# Nanobody variants against a Micromonospora Rho termination factor-like N-terminal domain-containing protein

Target sequence: MNGRDATADAVDRLATMASRAEGTAYLSPWPLRDLRELAAELGLRGVGALRKAELVERLVEHTIGYRLTSTALRRR

Starting nanobody (VHH) sequence: QLQLVESGGGLVQPGGSLRLSCEASGFNFAIIIDYWYRQAPGKQRELVAFIVSKGKIKYADSVKGRFTISRDNAKNTVYLQMNSLRPEDTAIYYCAKVALVWGRLDKYWGKGTPVTVSS

Backbone model:
Amino acid sequence: MNGRDATADAVDRLATMASRAEGTAYLSPWPLRDLRELAAELGLRGVGALRKAELVERLVEHTIGYRLTSTALRRR
Amino acid sequence: QLQLVESGGGLVQPGGSLRLSCEASGFNFAIIIDYWYRQAPGKQRELVAFIVSKGKIKYADSVKGRFTISRDNAKNTVYLQMNSLRPEDTAIYYCAKVALVWGRLDKYWGKGTPVTVSS
């Protein structure tokens, strides 16, 4: 996880990933502080007290989960 | 949805300059990352530059020192100033944006604007 480009790379990947499992595997190794920075970039609020696993789940659902609901027809 | 419109491409002599623009239009959107890609005939699309909404900027090594990406947030427009152009810069240039549109994170692409560098 290299510093200056990590948030941009993560946002790009989360915008294009096809599954929640991929998103979870991608984010789970991240340090909590980097996950909080990513959450802030994506407009998530109220995440300061979350444990790491909960924050990863929230990030995946906010990005990939939200998109999969709207794109389910595209994947048929 | 989010529409992206590129402009500013054309024919220019080696050593010349062009400024590309890409304006986003739509409802209830927030741009997070702006990108410029290019694709030369017979080659894969390659990243040229990106700029994150917080101001972080990255360039491909092949264009460092010659190209400058910038953003006008009030106009939702990203620019690519291309100086000291070379024939190998000939390509179709595409803008792309990662944005939240109605709260959904997705990546959007322009149709492309051709740039030809030739005498």

The target was a Rho termination factor-like N-terminal domain-containing protein from Micromonospora, or possibly one domain of it. The site was largely helical, taking in target residues from Thr7 to Thr16, Glu41 and Leu42, and a stretch from His62 to Arg74, with loop residues such as Asp5 alongside. It combined nonpolar surface, including Ala8, Val11 and Ala15, with the acidic side chains of Asp5, Asp12 and Glu41.

Numbering runs sequentially along each chain and follows no antibody scheme. Each variant was compared with its parent, the best design up to that point. All structures and changes in binding were computed, and none was confirmed by measurement.

## 1. p.Ile32Glu

Ile32, in the binder's CDR1, rested against target Val11 and Glu41. In the p.Ile32Glu variant, the predicted interaction with the target was greatly weakened, and the parent was kept.

The variant could not be placed reliably on the target. A carboxylate here would probably be unwelcome both beside a nonpolar valine and near another glutamate.

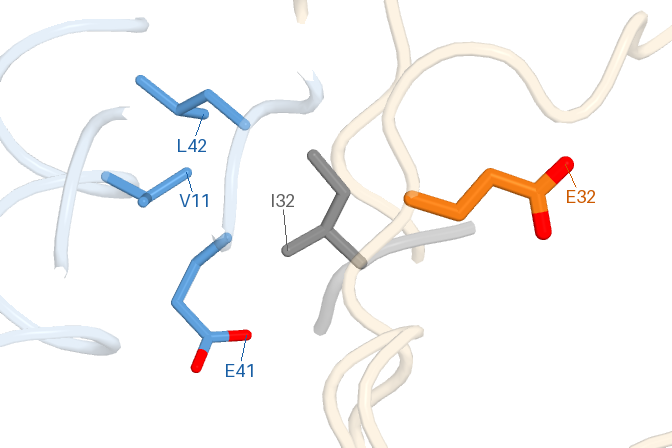
The p.Ile32Glu mutation, with the old side chain in gray, the new one in orange, and target Val11, Glu41 and Leu42 in blue. These views use one predicted model apiece and draw its polar contacts as dashes; a bond that most other predictions lack is treated as absent in the text.

## 2. p.Arg104Tyr

Arg104, in the binder's CDR3, lay against target Tyr66 and Ser70. Following p.Arg104Tyr, the complex showed essentially unchanged predicted binding, and the mutation was not adopted.

Tyrosine met the same target residues, while binder Ile32 lost contact with target Glu41. The ring apparently replaced the packing that arginine had supplied, suggesting that positive charge was not essential here.

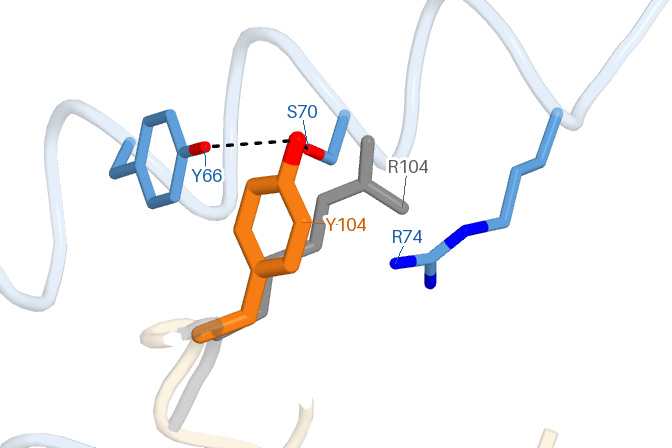
The p.Arg104Tyr mutation beside target Tyr66, Ser70 and Arg74.

## 3. p.Arg104Val

Binder Arg104, still against target Tyr66 and Ser70, was next changed to valine. With p.Arg104Val, predicted binding improved, and this variant became the parent.

Val104 contacted target Tyr66 and Arg67, although binder Val98 and Leu105 both lost touch with target Val11. A short, branched side chain may have fitted this helix more closely than arginine or tyrosine, with less flexibility to give up on binding.

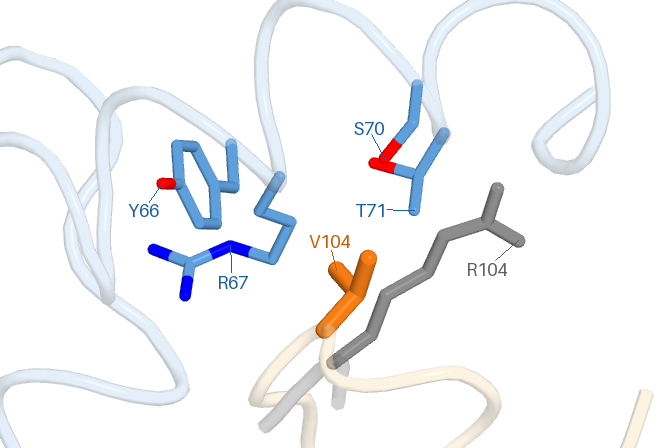
The p.Arg104Val mutation beside target Tyr66, Arg67, Ser70 and Thr71.

## 4. p.Lys56Arg

In the parent, Lys56 of the binder's CDR2 formed a salt bridge with target Asp5. I'd call p.Lys56Arg a winner for predicted binding, by a wide margin, and it was carried forward.

Arg56 paired with both Asp5 and Glu41 of the target, while binder Lys54 gave up its own salt bridge to that glutamate. The broad guanidinium group probably suited the position because it could link acids from separate parts of the target chain.

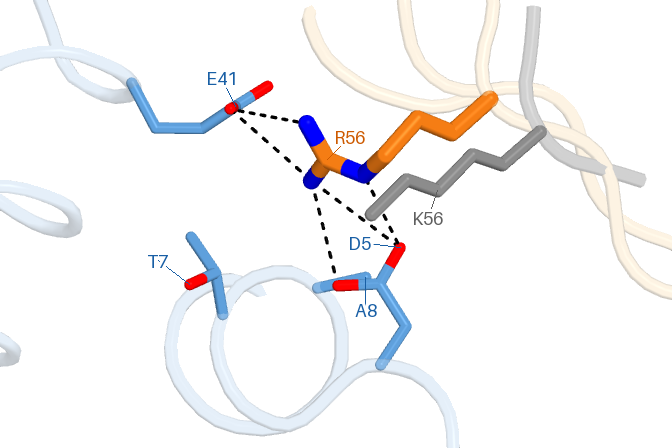
The p.Lys56Arg mutation among target Asp5, Thr7, Ala8 and Glu41.

## 5. p.Lys107Asn

Lys107, in the binder's CDR3, made a salt bridge with target Asp12 and also touched Thr16. In the p.Lys107Asn variant, the computed interaction was much weaker, so the parent stood.

No dependable model of the complex emerged. Asparagine is neutral and shorter than lysine, which made loss of the salt bridge a likely cause.

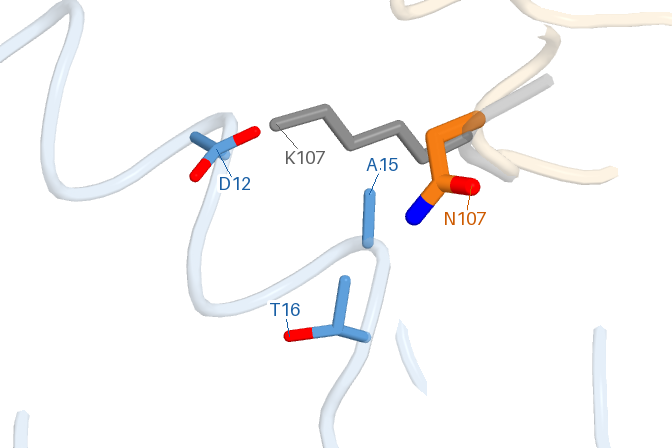
The p.Lys107Asn mutation near target Asp12, Ala15 and Thr16.

## 6. p.Asp106Phe

Asp106, in the binder's CDR3, leaned on target Arg67. Following p.Asp106Phe, modelled binding was about the same, and aspartate was retained.

Phenylalanine leaned on the same arginine. Since an acid and an aromatic ring served about equally, this contact seemed not to depend on charge.

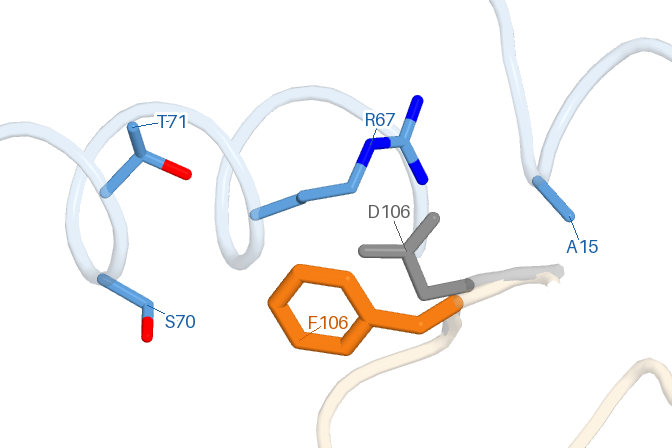
The p.Asp106Phe mutation near target Ala15, Arg67, Ser70 and Thr71.

## 7. p.Ile32His

In this parent, binder Ile32 only grazed target Val11, Glu41 and Leu42. With p.Ile32His, predicted binding suffered badly, and the parent was kept.

His32 hydrogen-bonded to the backbone of target Glu41 and contacted Leu42, but binder Leu105 lost its contact with target Leu14. The new bond may not have repaid the cost of fitting a polar ring against a partly nonpolar surface.

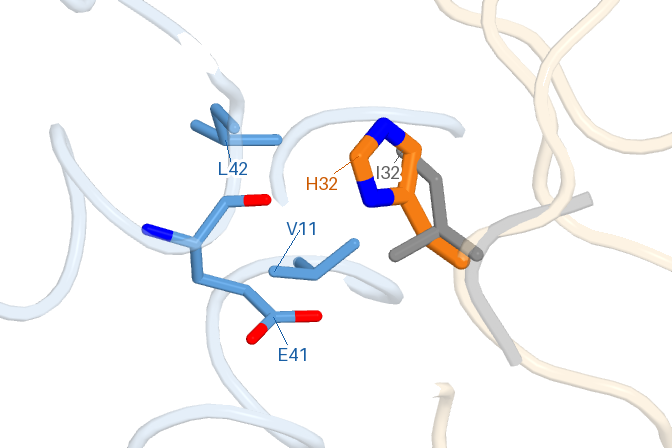
The p.Ile32His mutation beside target Val11, Glu41 and Leu42.

## 8. p.Gly103Ile/p.Lys107Arg

In the binder's CDR3, Gly103 brushed target Tyr66, while Lys107 paired with target Asp12 and touched Thr16. I'd call p.Gly103Ile/p.Lys107Arg a heavy loser for predicted binding, and neither mutation was kept.

Ile103 settled against target Tyr66, and Arg107 preserved the salt bridge but not the contact with target Thr16. Binder Leu105 also lost touch with target Leu14. Either replacing the flexible glycine or enlarging the charged group could have shifted the loop, and their effects could not be separated.

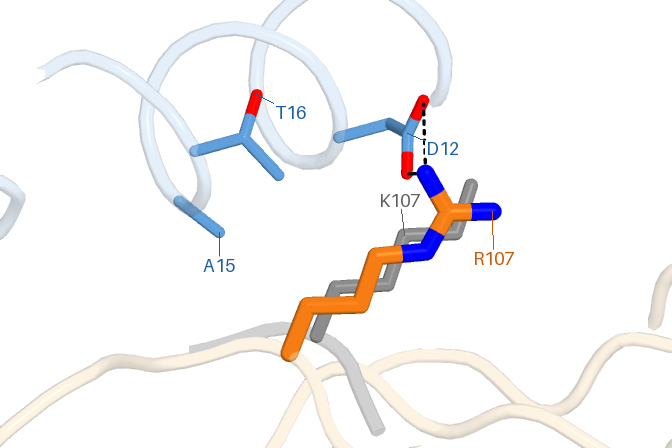
The p.Lys107Arg mutation near target Asp12, Ala15 and Thr16.

## 9. p.Val52Tyr

Val52, in the binder's CDR2, made only light contact with target Asp5, Ala8 and Glu41. In the p.Val52Tyr variant, the modelled interaction was sharply weakened, and valine stayed.

Tyr52 pressed against target Thr7, Ala8 and Glu41 and hydrogen-bonded to the glutamate, which lost its salt bridge with binder Arg56. The large ring probably gained its contacts by displacing a more valuable one.

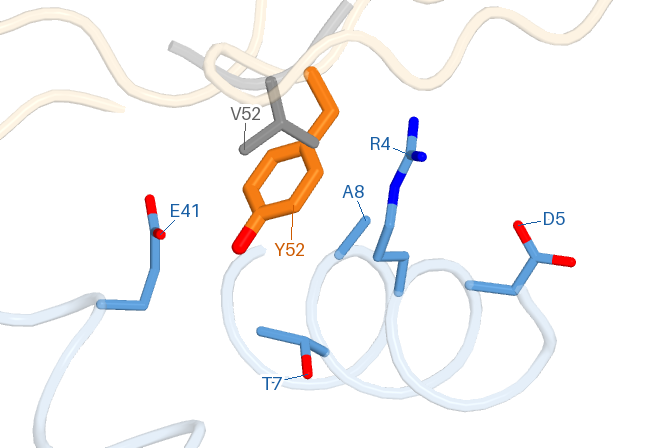
The p.Val52Tyr mutation among target Arg4, Asp5, Thr7, Ala8 and Glu41.

## 10. p.Asp106Pro

Binder Asp106, which lay against target Arg67, was changed to proline. Following p.Asp106Pro, the complex showed severely impaired predicted binding, and the parent was retained.

The bound arrangement was too uncertain to interpret. Because phenylalanine had been tolerated, the likely problem was proline's constraint on the backbone. This may have disturbed neighbouring binder Leu105, which had made a backbone hydrogen bond with target Arg67 in the starting design.

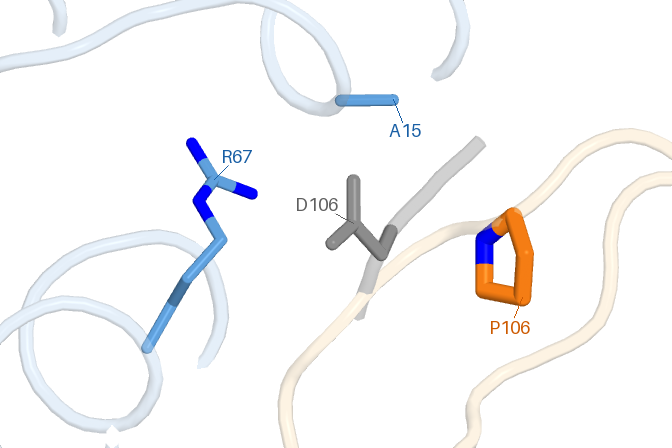
The p.Asp106Pro mutation near target Ala15 and Arg67.

## 11. p.Ile32Leu/p.Val104Leu

Binder Ile32 skimmed target Val11, Glu41 and Leu42, and binder Val104 sat against target Tyr66 and Arg67. With p.Ile32Leu/p.Val104Leu, computed binding suffered greatly, and both mutations were dropped.

Leu32 contacted target Val11, Leu104 kept valine's partners, and binder Lys54 no longer rested on target Glu41. These modest changes did not explain so large a decline. Both mutations removed branching next to the backbone, so shape may have mattered at either position.

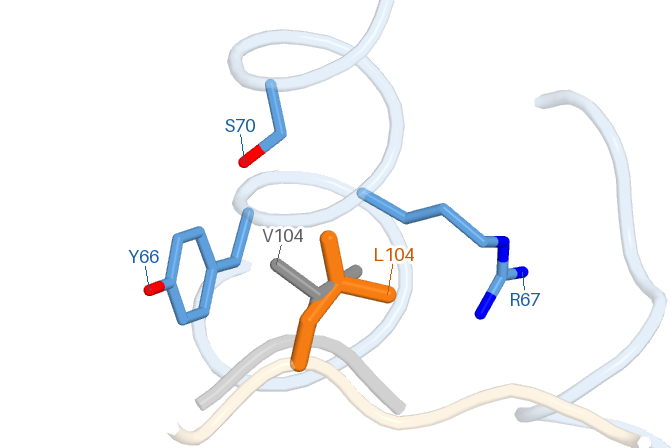
The p.Val104Leu mutation beside target Tyr66, Arg67 and Ser70.

## 12. p.Ile32Gln/p.Gly103Ala

Both binder residues had only marginal contacts, Ile32 with target Val11, Glu41 and Leu42, and Gly103 with target Tyr66. I'd call p.Ile32Gln/p.Gly103Ala a loser for predicted binding, by a long way, and the parent stood.

The prediction gave no trustworthy placement on the target. Added polarity at position 32 or reduced backbone freedom at 103 could have been responsible, but neither was isolated here.

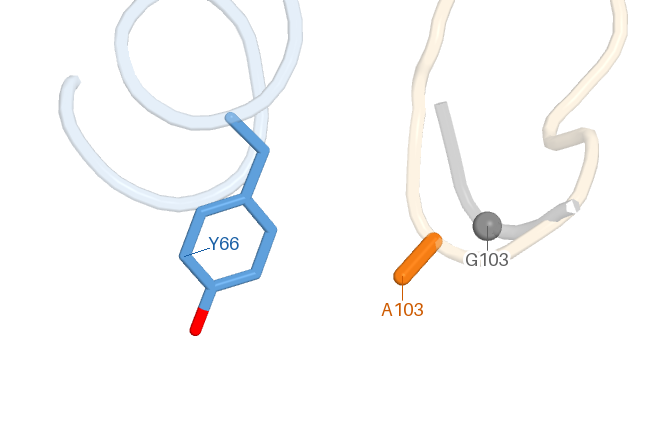
The p.Gly103Ala mutation beside target Tyr66.

## 13. p.Trp102Val

Trp102, in the binder's CDR3, made only glancing contact with target Tyr66. In the p.Trp102Val variant, the predicted interaction was preserved, and the parent was left as it was.

Valine's contact with that tyrosine was similarly faint. The large indole ring therefore seemed to contribute little to this interface.

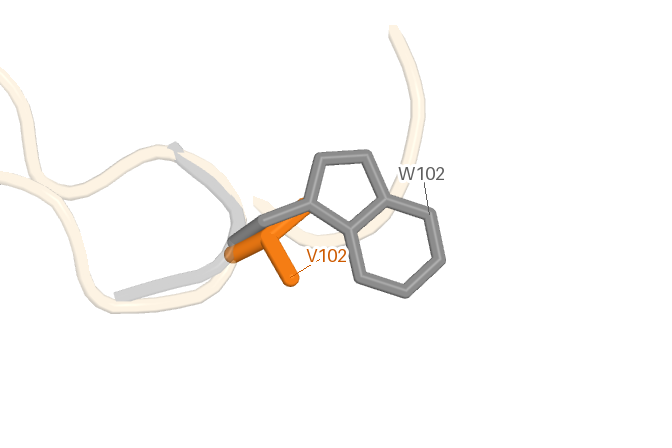
The p.Trp102Val mutation, with no target residue near enough to be drawn.

## 14. p.Val98Leu/p.Val104Glu

In the binder's CDR3, Val98 lay against target Val11 and Ala15, and Val104 against target Tyr66 and Arg67. Following p.Val98Leu/p.Val104Glu, modelled binding was greatly impaired, and neither mutation was carried forward.

The new contacts could not be assigned with confidence. Leucine may have crowded the target helix, or glutamate may have been poorly accommodated where valine had fitted, despite the nearby target arginine.

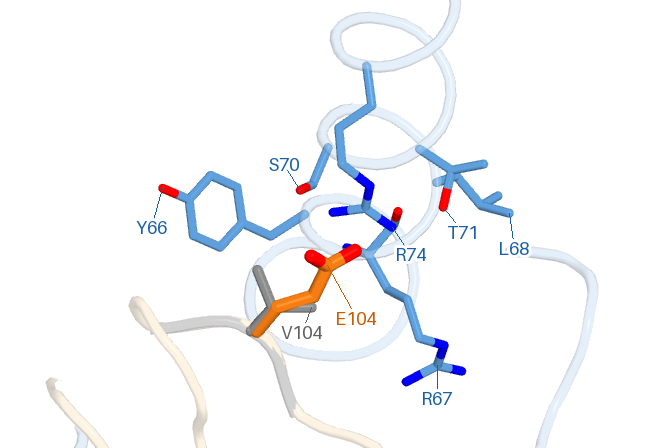
The p.Val104Glu mutation, laid onto the parent's pose, with target Tyr66, Arg67, Leu68, Ser70, Thr71 and Arg74.

## 15. p.Lys58Leu

Lys58, in the binder's CDR2, just reached Met1, Asn2 and Arg4 at the start of the target chain. With p.Lys58Leu, predicted binding was largely unaffected, and lysine was retained.

Leu58 made fuller contact with target Asn2 and Arg4. These polar residues near the chain end probably offered a nonpolar side chain little reward.

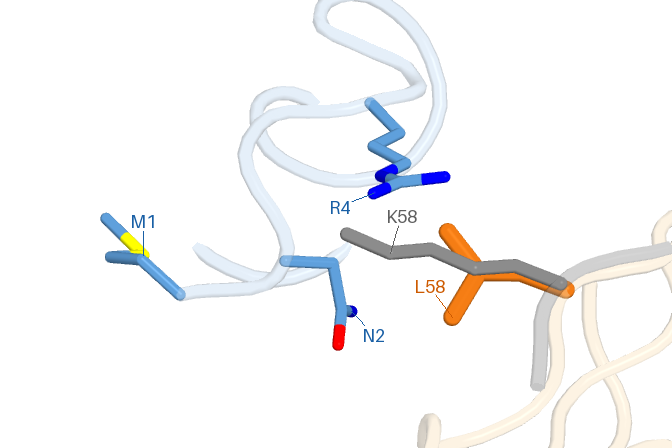
The p.Lys58Leu mutation near target Met1, Asn2 and Arg4.

## 16. p.Lys54Gly

Lys54, in the binder's CDR2, hydrogen-bonded to the backbone of target Ala40 and rested on Glu41. I'd call p.Lys54Gly neutral for predicted binding, and it was not adopted.

Gly54 had no persistent contact with the target. The lysine's interactions appeared dispensable, perhaps because binder Arg56 already supplied a charged partner for target Glu41.

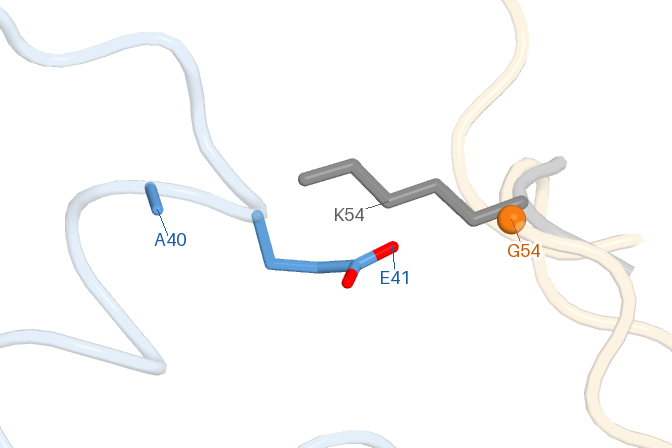
The p.Lys54Gly mutation beside target Ala40 and Glu41.

## 17. p.Lys54Tyr/p.Leu100Trp

Binder Lys54 engaged target Ala40 and Glu41, while Leu100, in the binder's CDR3, scarcely reached target Leu42. In the p.Lys54Tyr/p.Leu100Trp variant, the predicted interaction was strengthened, and both mutations were kept.

Tyr54 made no lasting target contact. Trp100 hydrogen-bonded to the backbone of target Leu42 and lay against Leu42, Leu44 and His62. An indole offers both a broad nonpolar face and a hydrogen-bond donor, which could explain the gain, but neither mutation was tested alone and the improvement belonged to the pair.

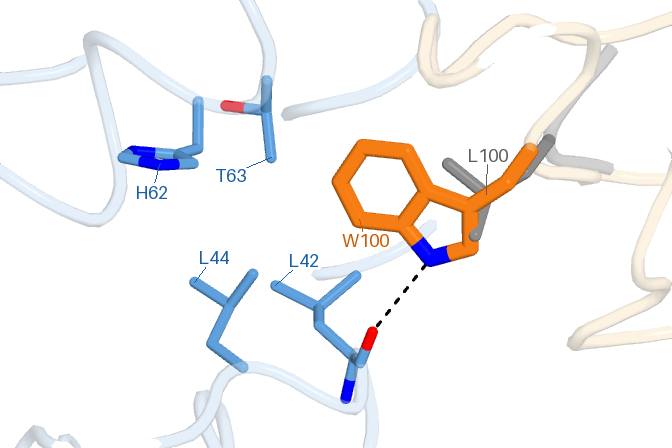
The p.Leu100Trp mutation among target Leu42, Leu44, His62 and Thr63.

## The best design and what the target favored

The best design carried p.Lys54Tyr/p.Lys56Arg/p.Leu100Trp/p.Arg104Val. Its predicted binding was far better than that of the starting nanobody, and its interface was modelled with confidence.

Final sequence: QLQLVESGGGLVQPGGSLRLSCEASGFNFAIIIDYWYRQAPGKQRELVAFIVSYGRIKYADSVKGRFTISRDNAKNTVYLQMNSLRPEDTAIYYCAKVAWVWGVLDKYWGKGTPVTVSS

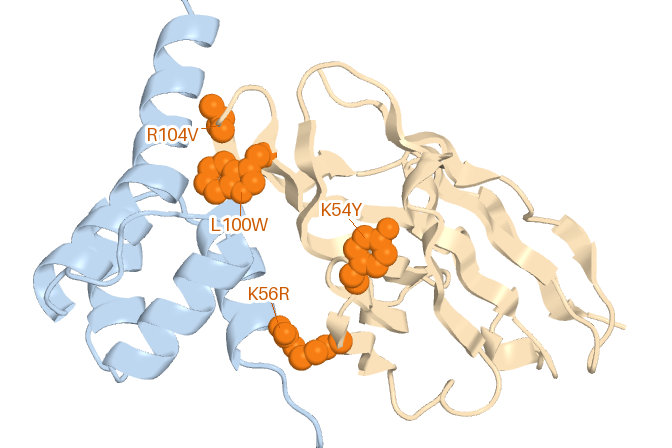
The whole final complex, with the target in pale blue, the binder in pale orange, and side chains that differ from the start as orange spheres.

The predictions favored a binder that gave the target's acids well-placed partners. Arginine at binder position 56 bridged target Asp5 and Glu41, while binder Lys107 and Tyr35 met target Asp12 with a salt bridge and a hydrogen bond, respectively. Nonpolar binder residues Ile33, Phe50 and Val98 covered the target helix at Ala8, Val11 and Ala15, and binder Leu105 reached across target Ala15, Leu42 and Thr63. Positions 33, 35, 50 and 105 were never varied, so their importance rested on modelled contacts alone.

Elsewhere on the binder, the predictions favored a compact valine at 104, against the helix bearing target Arg67, and tryptophan at 100 when introduced with tyrosine at 54. Positions 54, 58, 102 and 106 each accepted a very different side chain with little predicted change.

The predictions argued against glutamate or histidine at binder position 32, a bulky tyrosine at 52, proline at 106 and a short, neutral asparagine at 107. Every variant that replaced Ile32, Val98 or Gly103 fared far worse, although the latter two were changed only alongside other mutations. Light contact did not mean that a position was free to change, and the predictions did not reward new contacts that came at the expense of the salt bridge between binder Arg56 and target Glu41.